Student: How does a small helical binder cover a stretch of leucines and valines while also suiting the charged residues along its edges? The target is an OmpR/PhoB-type domain-containing protein from Chromatiaceae, and the binder has 65 residues.

Target: MTVTDKTDNHEGAQLSQKAFLLVSLLEQQVRKSDIPPDLYQRMAAQITELNGVLGDLSSHLKALAGPAITIIEPASPQPPPLLIMDTLRFTLSSPQQSVKLTKLEFKFHQLMATHPRQVFSRNHLIDSSYSDYADICERTIDCHIRKLRAKHRQLYPKLRFIHTMYGVGYYYAEPENATSHK

Starting binder: NRRRRFRKLARKLLKLLEELWKFFMELIKESGKGGDEDWKEMEKLLEEFERVIKRLKRFFRRNFQ

Co-folded model of the target and the binder:
């Protein structure tokens, strides 16, 4: 009974990464809660150990599945971003054109793009943007994300920058064909 | 050797994930009387977390038969 081993190894890496992202989101929610410090310390210790195990396991899964699997990358010189933010004009630009964003669209883009591959739940997007609460429409995070995606498509019709992790939230990642790194 | 180390890492991963899942479940049970929206979001995340753990268990069992 032959299964596609390489497909299975990709699934394992993807599931392991999704599990870590879910833990990160849960930790973010706990940080907003008023929990006793000793409980927080126990959680942090478990997350630290998880990071170590995922590092070891990710290297093993990467060796089995190939180099295209890892989303988590070490600190290194970064290529210039595909989308250039202008905080004064609330615009995103490619080399060819610019598009104007609403204030809220820009805040979501900025928040997510400065924390690539971090998954943001609907409530996290609201809470993180709420420092200027008077300007934020309360409803339909999905609607705002859809409008932001349309603005990205105006600049790069064939690329995706905001990704859905179903049942969890949204995250920002530049496409792999943008620039390579080792 | 390499398959044995992979198996050990997989078991350790699943153990840590299940311990964290239980930790978050206990937090919701003990502290979930705050805001309904915050705890609803945590419940959704925890349901998906359990689903992912279940799929990882199936993935590892399939690859170690």
């Amino acid at each position: 009974m032959t299964v596609t081993d390489k497909t299975d190894n990709h699934e394992g890496a993807q599931l392991s990464q999704k599990a870590f992202l879910l833990v990160s989101l849960l930790e973010q929610q706990v940080r907003k809660s008023d929990i006793p410090p000793d409980l927080y310390q126990r959680m942090a210790a478990q997350i630290t150990e998880l990071n170590g195990v995922l590092g070891d396991l990710s290297s093993h899964l990467k060796a089995l599945a190939g180099p295209a699997i890892t989303i988590i990358e070490p600190a290194s010189p970064q290529p210039p971003p595909l989308l250039i933010m202008d905080t004064l004009r609330f615009t995103l630009s490619s080399p060819q054109q610019s598009v104007k964003l609403t204030k809220l669209e820009f805040k979501f883009h900025q928040l997510m793009a400065t924390h690539p591959r971090q998954v943001f739940s609907r409530n996290h997007l609201i809470d993180s943007s709420y420092s200027d609460y008077a300007d934020i429409c309360e409803r339909t995070i999905d609607c705002h994300i859809r409008k932001l995606r349309a603005k990205h498509r105006q600049l790069y019709p064939k690329l995706r920058f905001i990704h859905t992790m179903y049942g969890v939230g949204y995250y920002y990642a530049e496409p792999e064909n943008a620039t390579s790194h080792k | 050797n390499r398959r044995r180390r992979f198996r050990k890492l997989a078991r350790k991963l699943l153990k840590l994930l299940e311990e964290l899942w239980k930790f978050f479940m206990e937090l919701i049970k003990e502290s979930g009387k705050g805001g309904d929206e915050d705890w609803k979001e945590m419940e959704k995340l925890l349901e998906e977390f359990e689903r992912v753990i279940k799929r990882l268990k199936r993935f590892f069992r399939r690859n170690f038969q």

Tutor: It has to match both shape and chemistry, here using two helices. All the structures and binding effects we discuss are computed, not measured. Mutations are always in the binder, and each variant is compared with the parent, the best design so far.

Student: Take E19M+E48Q. E19 grazes the target's Q46, while E48 lies against L22 and G167 and forms a salt bridge with K18.

Tutor: The pair is predicted to diminish binding sharply, leaving no reliable pose. Losing the salt bridge might matter, but so might methionine at position 19.

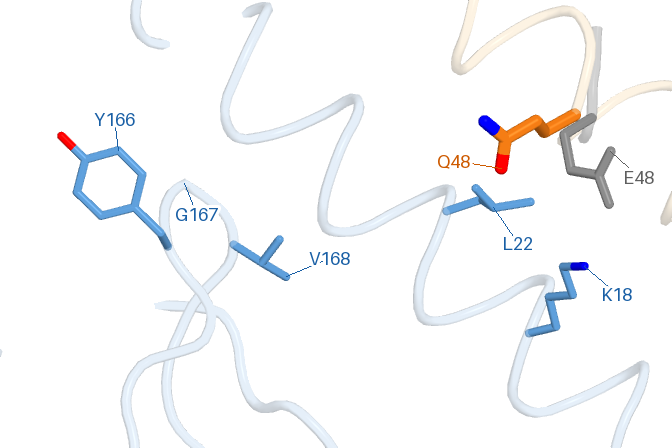
E48Q near target K18 and L22, with the old side chain gray, the new one orange and target residues blue. Here and below, any dashes link polar atoms that lie close in one sampled model; some don't hold up in repeat predictions, and the text doesn't count them.

Student: What about F6E+L17W? F6 rests on target L57, H60 and L61, and L17 on A19 and L50.

Tutor: Predicted binding diminishes greatly, and the binder cannot be placed with confidence. A charge among leucines could be costly, as could tryptophan's bulk.

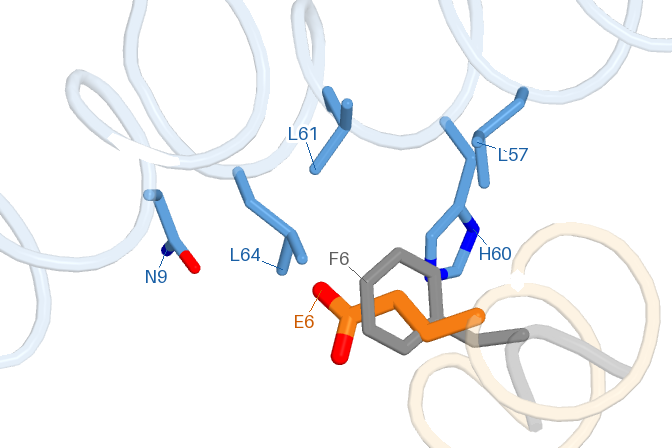
F6E, overlaid on the parent's pose, near target L57, H60 and L61.

Student: F24I+F49N replaces the rings touching target L26, V30 and M43, and A19, L22, V23 and L26, respectively.

Tutor: Again, a steep predicted fall in binding, with no trustworthy pose. Smaller side chains, one of them polar, probably cover this greasy surface poorly.

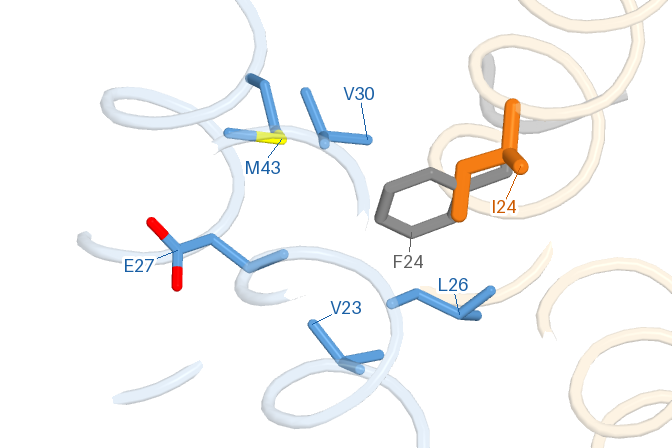
F24I, overlaid on the parent's pose, near target L26, V30 and M43.

Student: And F23I+L45E? F23 contacts target L39 and M43; L45 contacts L25 and L26.

Tutor: That is predicted to diminish binding. I23 meets target R42 and M43, and E45 keeps only L26. Glutamate likely suits those leucines badly, though losing the ring may contribute.

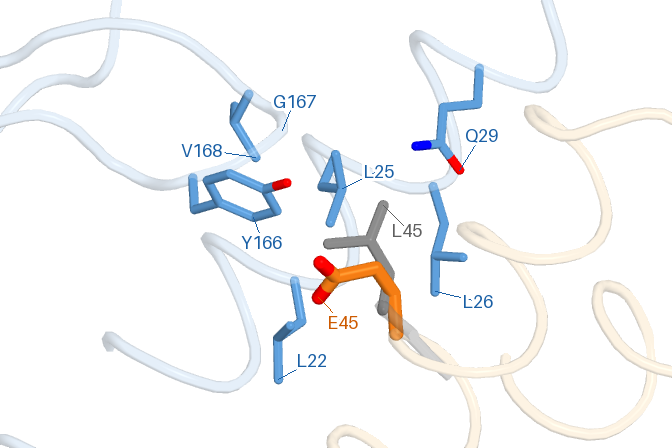
L45E near target L25 and L26.

Student: In L16V+L17Y, L16 starts against target E49, L50 and V53, and L17 against A19 and L50.

Tutor: Binding is predicted to diminish severely, and the pose becomes uncertain. Both aromatic replacements for L17 accompany large losses, hinting at limited room, although neither comes alone.

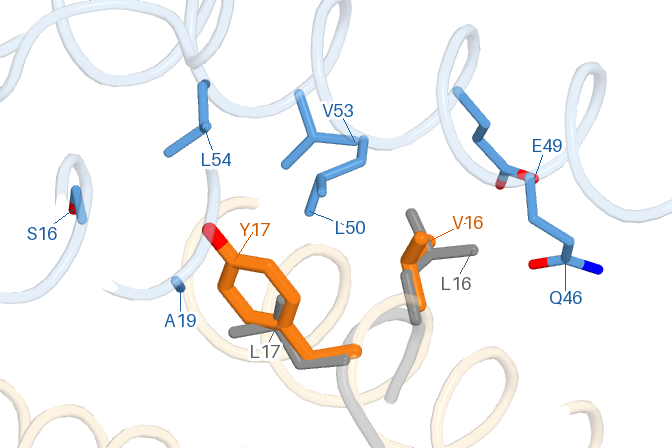
L16V and L17Y near target A19, E49, L50 and V53.

Student: Does F23L+F24I help? Those rings span target L26, V30, L39 and M43.

Tutor: It is predicted to diminish binding. L23 trades target L39 for R42, and I24 retains only M43. The smaller side chains seem to lack the rings' reach.

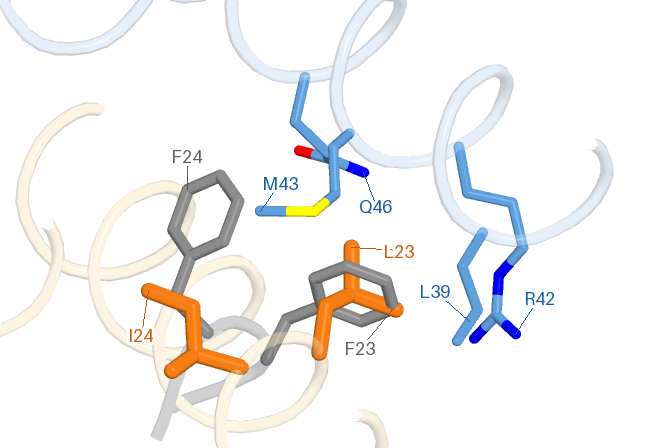
F23L and F24I near target L39, R42 and M43, with the parent overlaid on the new pose.

Student: Next is F6T+F59Y. F6 sits on target L57, H60 and L61, and F59 on D8, E11 and G12.

Tutor: Together they are predicted to boost binding, so this becomes the parent. Y59 keeps the ring's contacts and adds a hydrogen bond to the backbone of target D8. T6 only brushes its neighbours, while binder R5 and L9 gain H60. The hydroxyl plausibly suits that polar edge, but neither mutation is isolated.

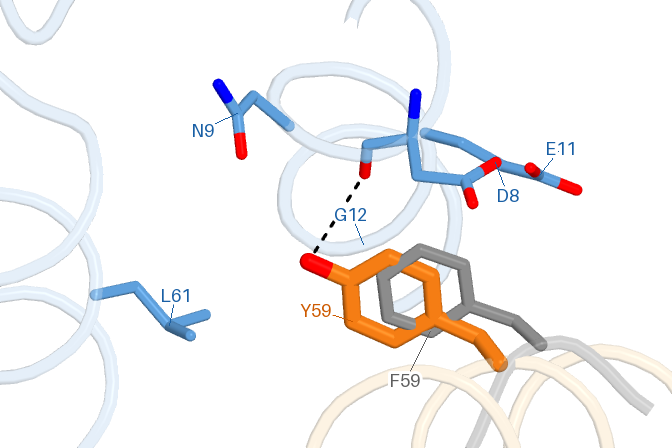
F59Y near target D8, E11 and G12.

Student: Then L27M+V52L? L27 touches target V30 and I35, and V52 nestles among L15, K18, A19 and L22.

Tutor: The prediction is greatly diminished binding. M27 loses target V30, L52 loses L15, and binder L17 and L20 lose A19 and V23. Leucine may be too long here, nudging the other helix away.

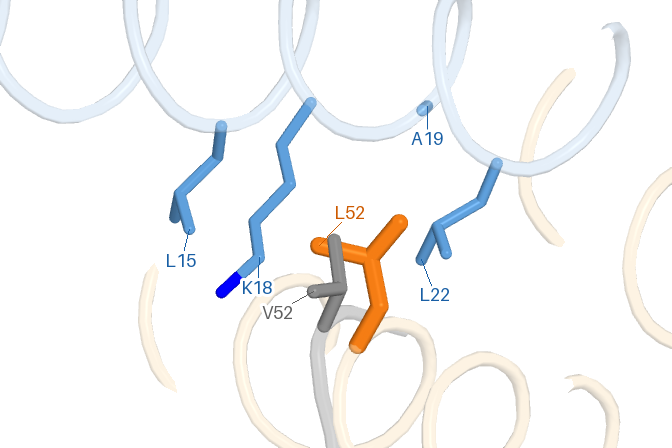
V52L near target L15, K18, A19 and L22.

Student: L16S+V52L pairs that valine change with replacing L16, which covers target E49, L50 and V53.

Tutor: This is predicted to diminish binding heavily. Binder S16 holds only target L50. L52 keeps the valine's partners, yet binder L17 again leaves A19. Lost coverage and crowding may combine.

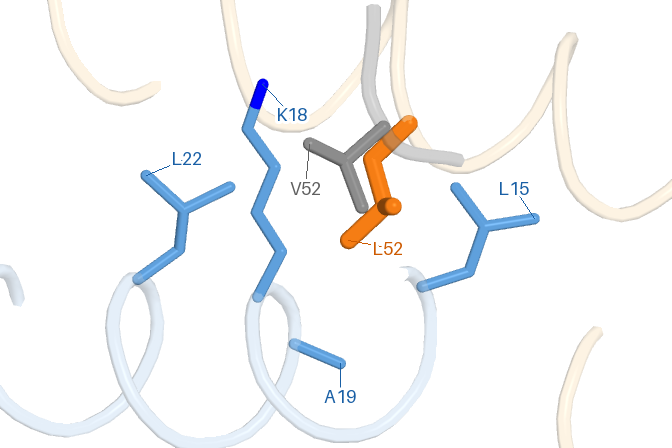
V52L beside target L15, K18, A19 and L22.

Student: How about L13M+D38E? In this parent L13 touches target L54, and D38 has no lasting contact.

Tutor: A boost in binding is predicted, and both mutations carry forward. M13 reaches target L57 as well as L54, while E38 skims Q29, K32 and S33. Flexible methionine may fill the space better, though glutamate could share the credit.

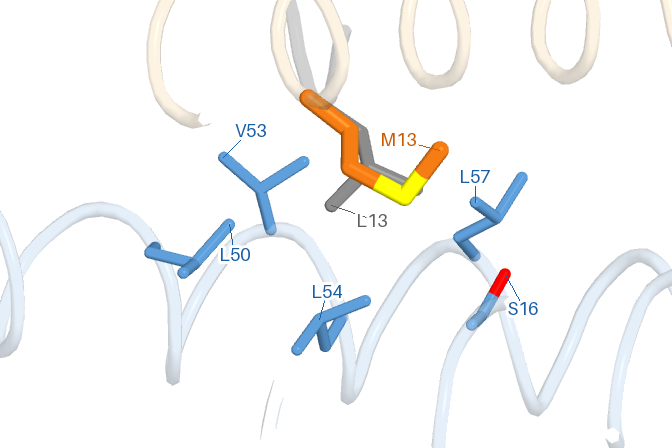
L13M near target L54 and L57.

Student: Now L16S+L27M. L16 lies on target E49 and L50, and L27 on V30 and I35.

Tutor: Expect diminished binding. M27 keeps both partners, but binder S16 loses target E49, as does K12, whose salt bridge disappears. Serine is probably too small to support this patch.

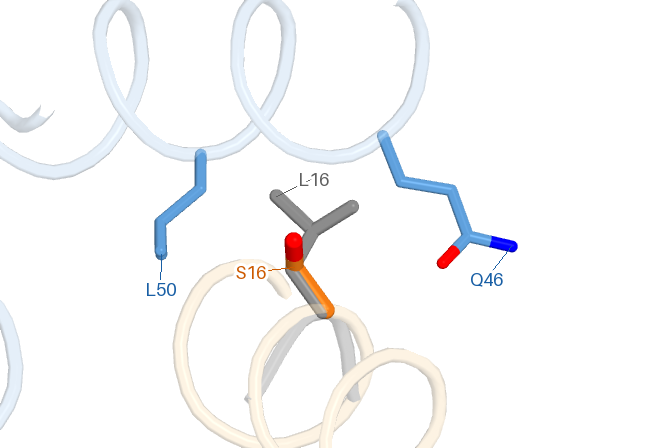
L16S near target Q46 and L50, with the parent overlaid on the new pose.

Student: K12Y+E48M changes residues salt-bridged to target E49 and K18, which also touch V53 and L22.

Tutor: Predicted binding holds about steady, so the parent stays. Y12 hydrogen-bonds to target E49 and still touches V53; M48 keeps L22. Those bridges appear replaceable, so losing one is an unlikely full explanation for E19M+E48Q.

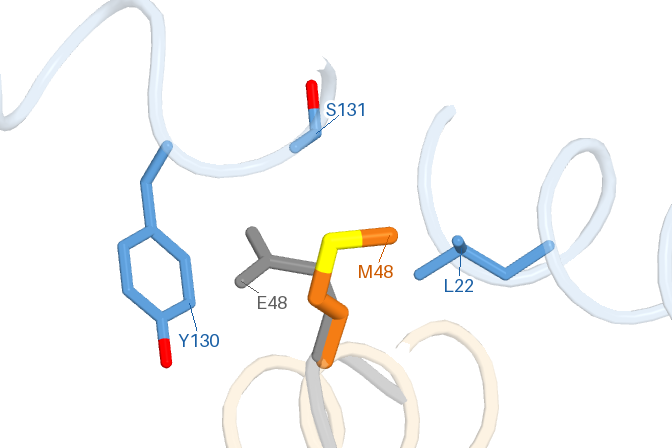
E48M near target L22, with the parent overlaid on the new pose.

Student: What of R2P+V52L? R2 contacts target A63 and L64, and V52 has its place among L15, K18, A19 and L22.

Tutor: The combination is predicted to diminish binding. P2 only grazes target H60 and L64. L52 keeps its partners, but binder L17 and L20 lose A19 and V23, again suggesting crowding.

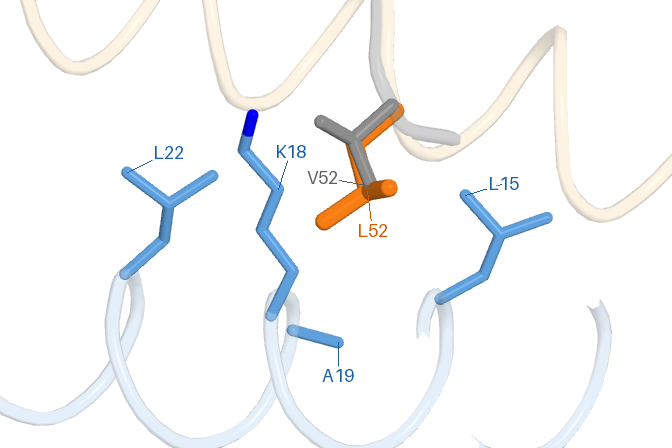
V52L among target L15, K18, A19 and L22.

Student: And L27M+K44A? L27 meets target V30 and I35; K44 has no persistent partner.

Tutor: Binding is predicted to stay much the same. M27 keeps only target I35, and A44 makes no lasting contact. Methionine seems tolerated, which points to V52L and L16S in its earlier pairings.

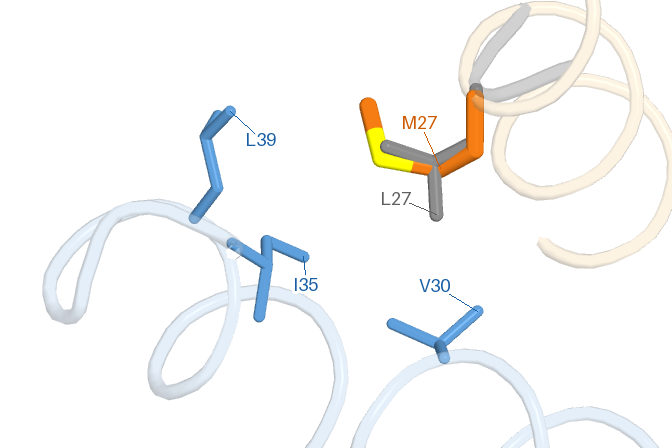
L27M near target V30 and I35, with the parent overlaid on the new pose.

Student: In R3Y+E43K, R3 starts on target L64, and E43 has no stable contact.

Tutor: Little change is predicted. Y3 brushes target L64, K43 finds no steady partner, and binder R62 regains a salt bridge with E11. Both positions look peripheral.

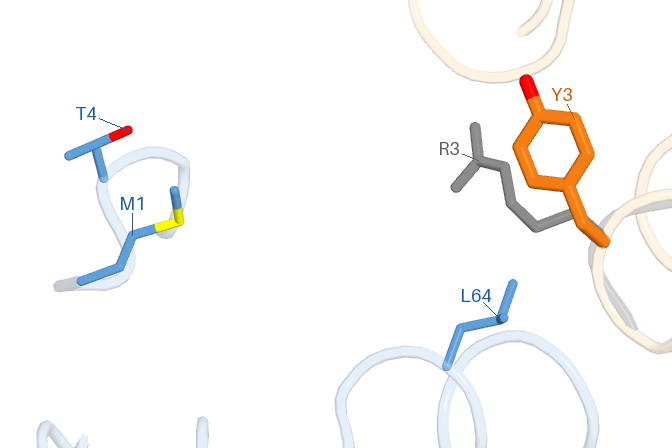
R3Y near target L64.

Student: Does L16S+V52L behave differently in the current parent? L16 touches target E49 and L50; V52 touches L15, K18, A19 and L22.

Tutor: Here too it is predicted to diminish binding sharply. Binder S16 keeps only target L50, and K12 loses its bridge to E49. L52 retains its neighbours, so its contacts alone don't explain why this loss exceeds that of L16S+L27M.

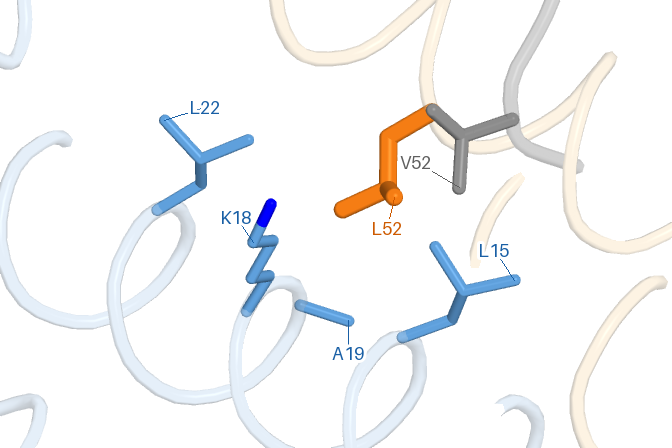
V52L with target L15, K18, A19 and L22 around it.

Student: What about R2P+E19P? R2 rests on target A63 and L64, and E19 hydrogen-bonds to Q46.

Tutor: Those prolines are predicted to diminish binding. P2 keeps only target L64, and P19 loses the hydrogen bond. A mid-helix proline probably also distorts the backbone.

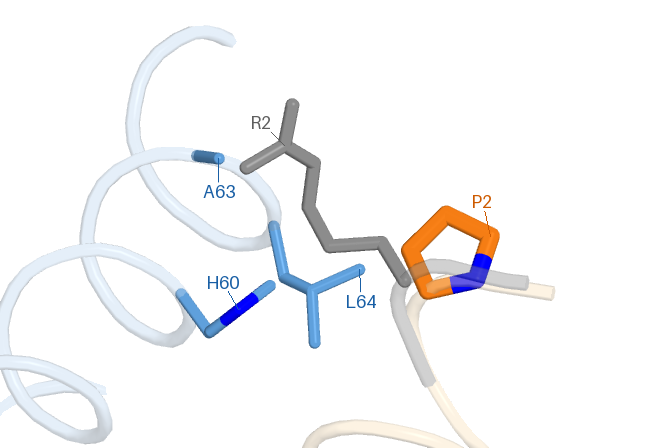
R2P near target H60, A63 and L64.

Student: Which design comes out best?

Tutor: The one carrying F6T+L13M+D38E+F59Y. It is predicted to bind better than the start, with a confidently modelled interface.

Final binder: NRRRRTRKLARKMLKLLEELWKFFMELIKESGKGGDEEWKEMEKLLEEFERVIKRLKRYFRRNFQ

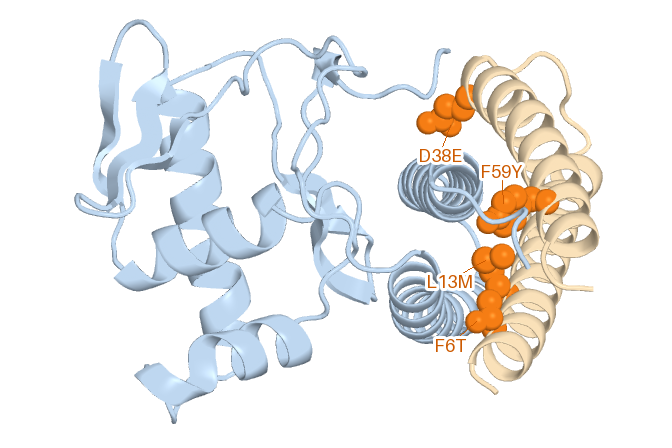
The final complex, with the target pale blue, the binder pale orange and side chains that differ from the start as orange spheres.

Student: So what does this target want?

Tutor: The predictions favor a continuous hydrophobic face, though the paired mutations make single assignments tentative. That means binder leucines at 16 and 17 against target L50, phenylalanines at 23 and 24 over M43, and L45 and F49 over L26. Position 52 appears to need compact valine beside target A19, while methionine at 13 reaches L54 and L57. At the edges, tyrosine at 59 can hydrogen-bond to the backbone of target D8, and E19 to Q46. Binder positions 3, 12, 27, 43, 44 and 48 allow some variation.

The predictions argue against extra bulk at binder positions 17 and 52, smaller side chains at 16, 23 and 24, polar ones at 45 and 49, and proline in the first helix.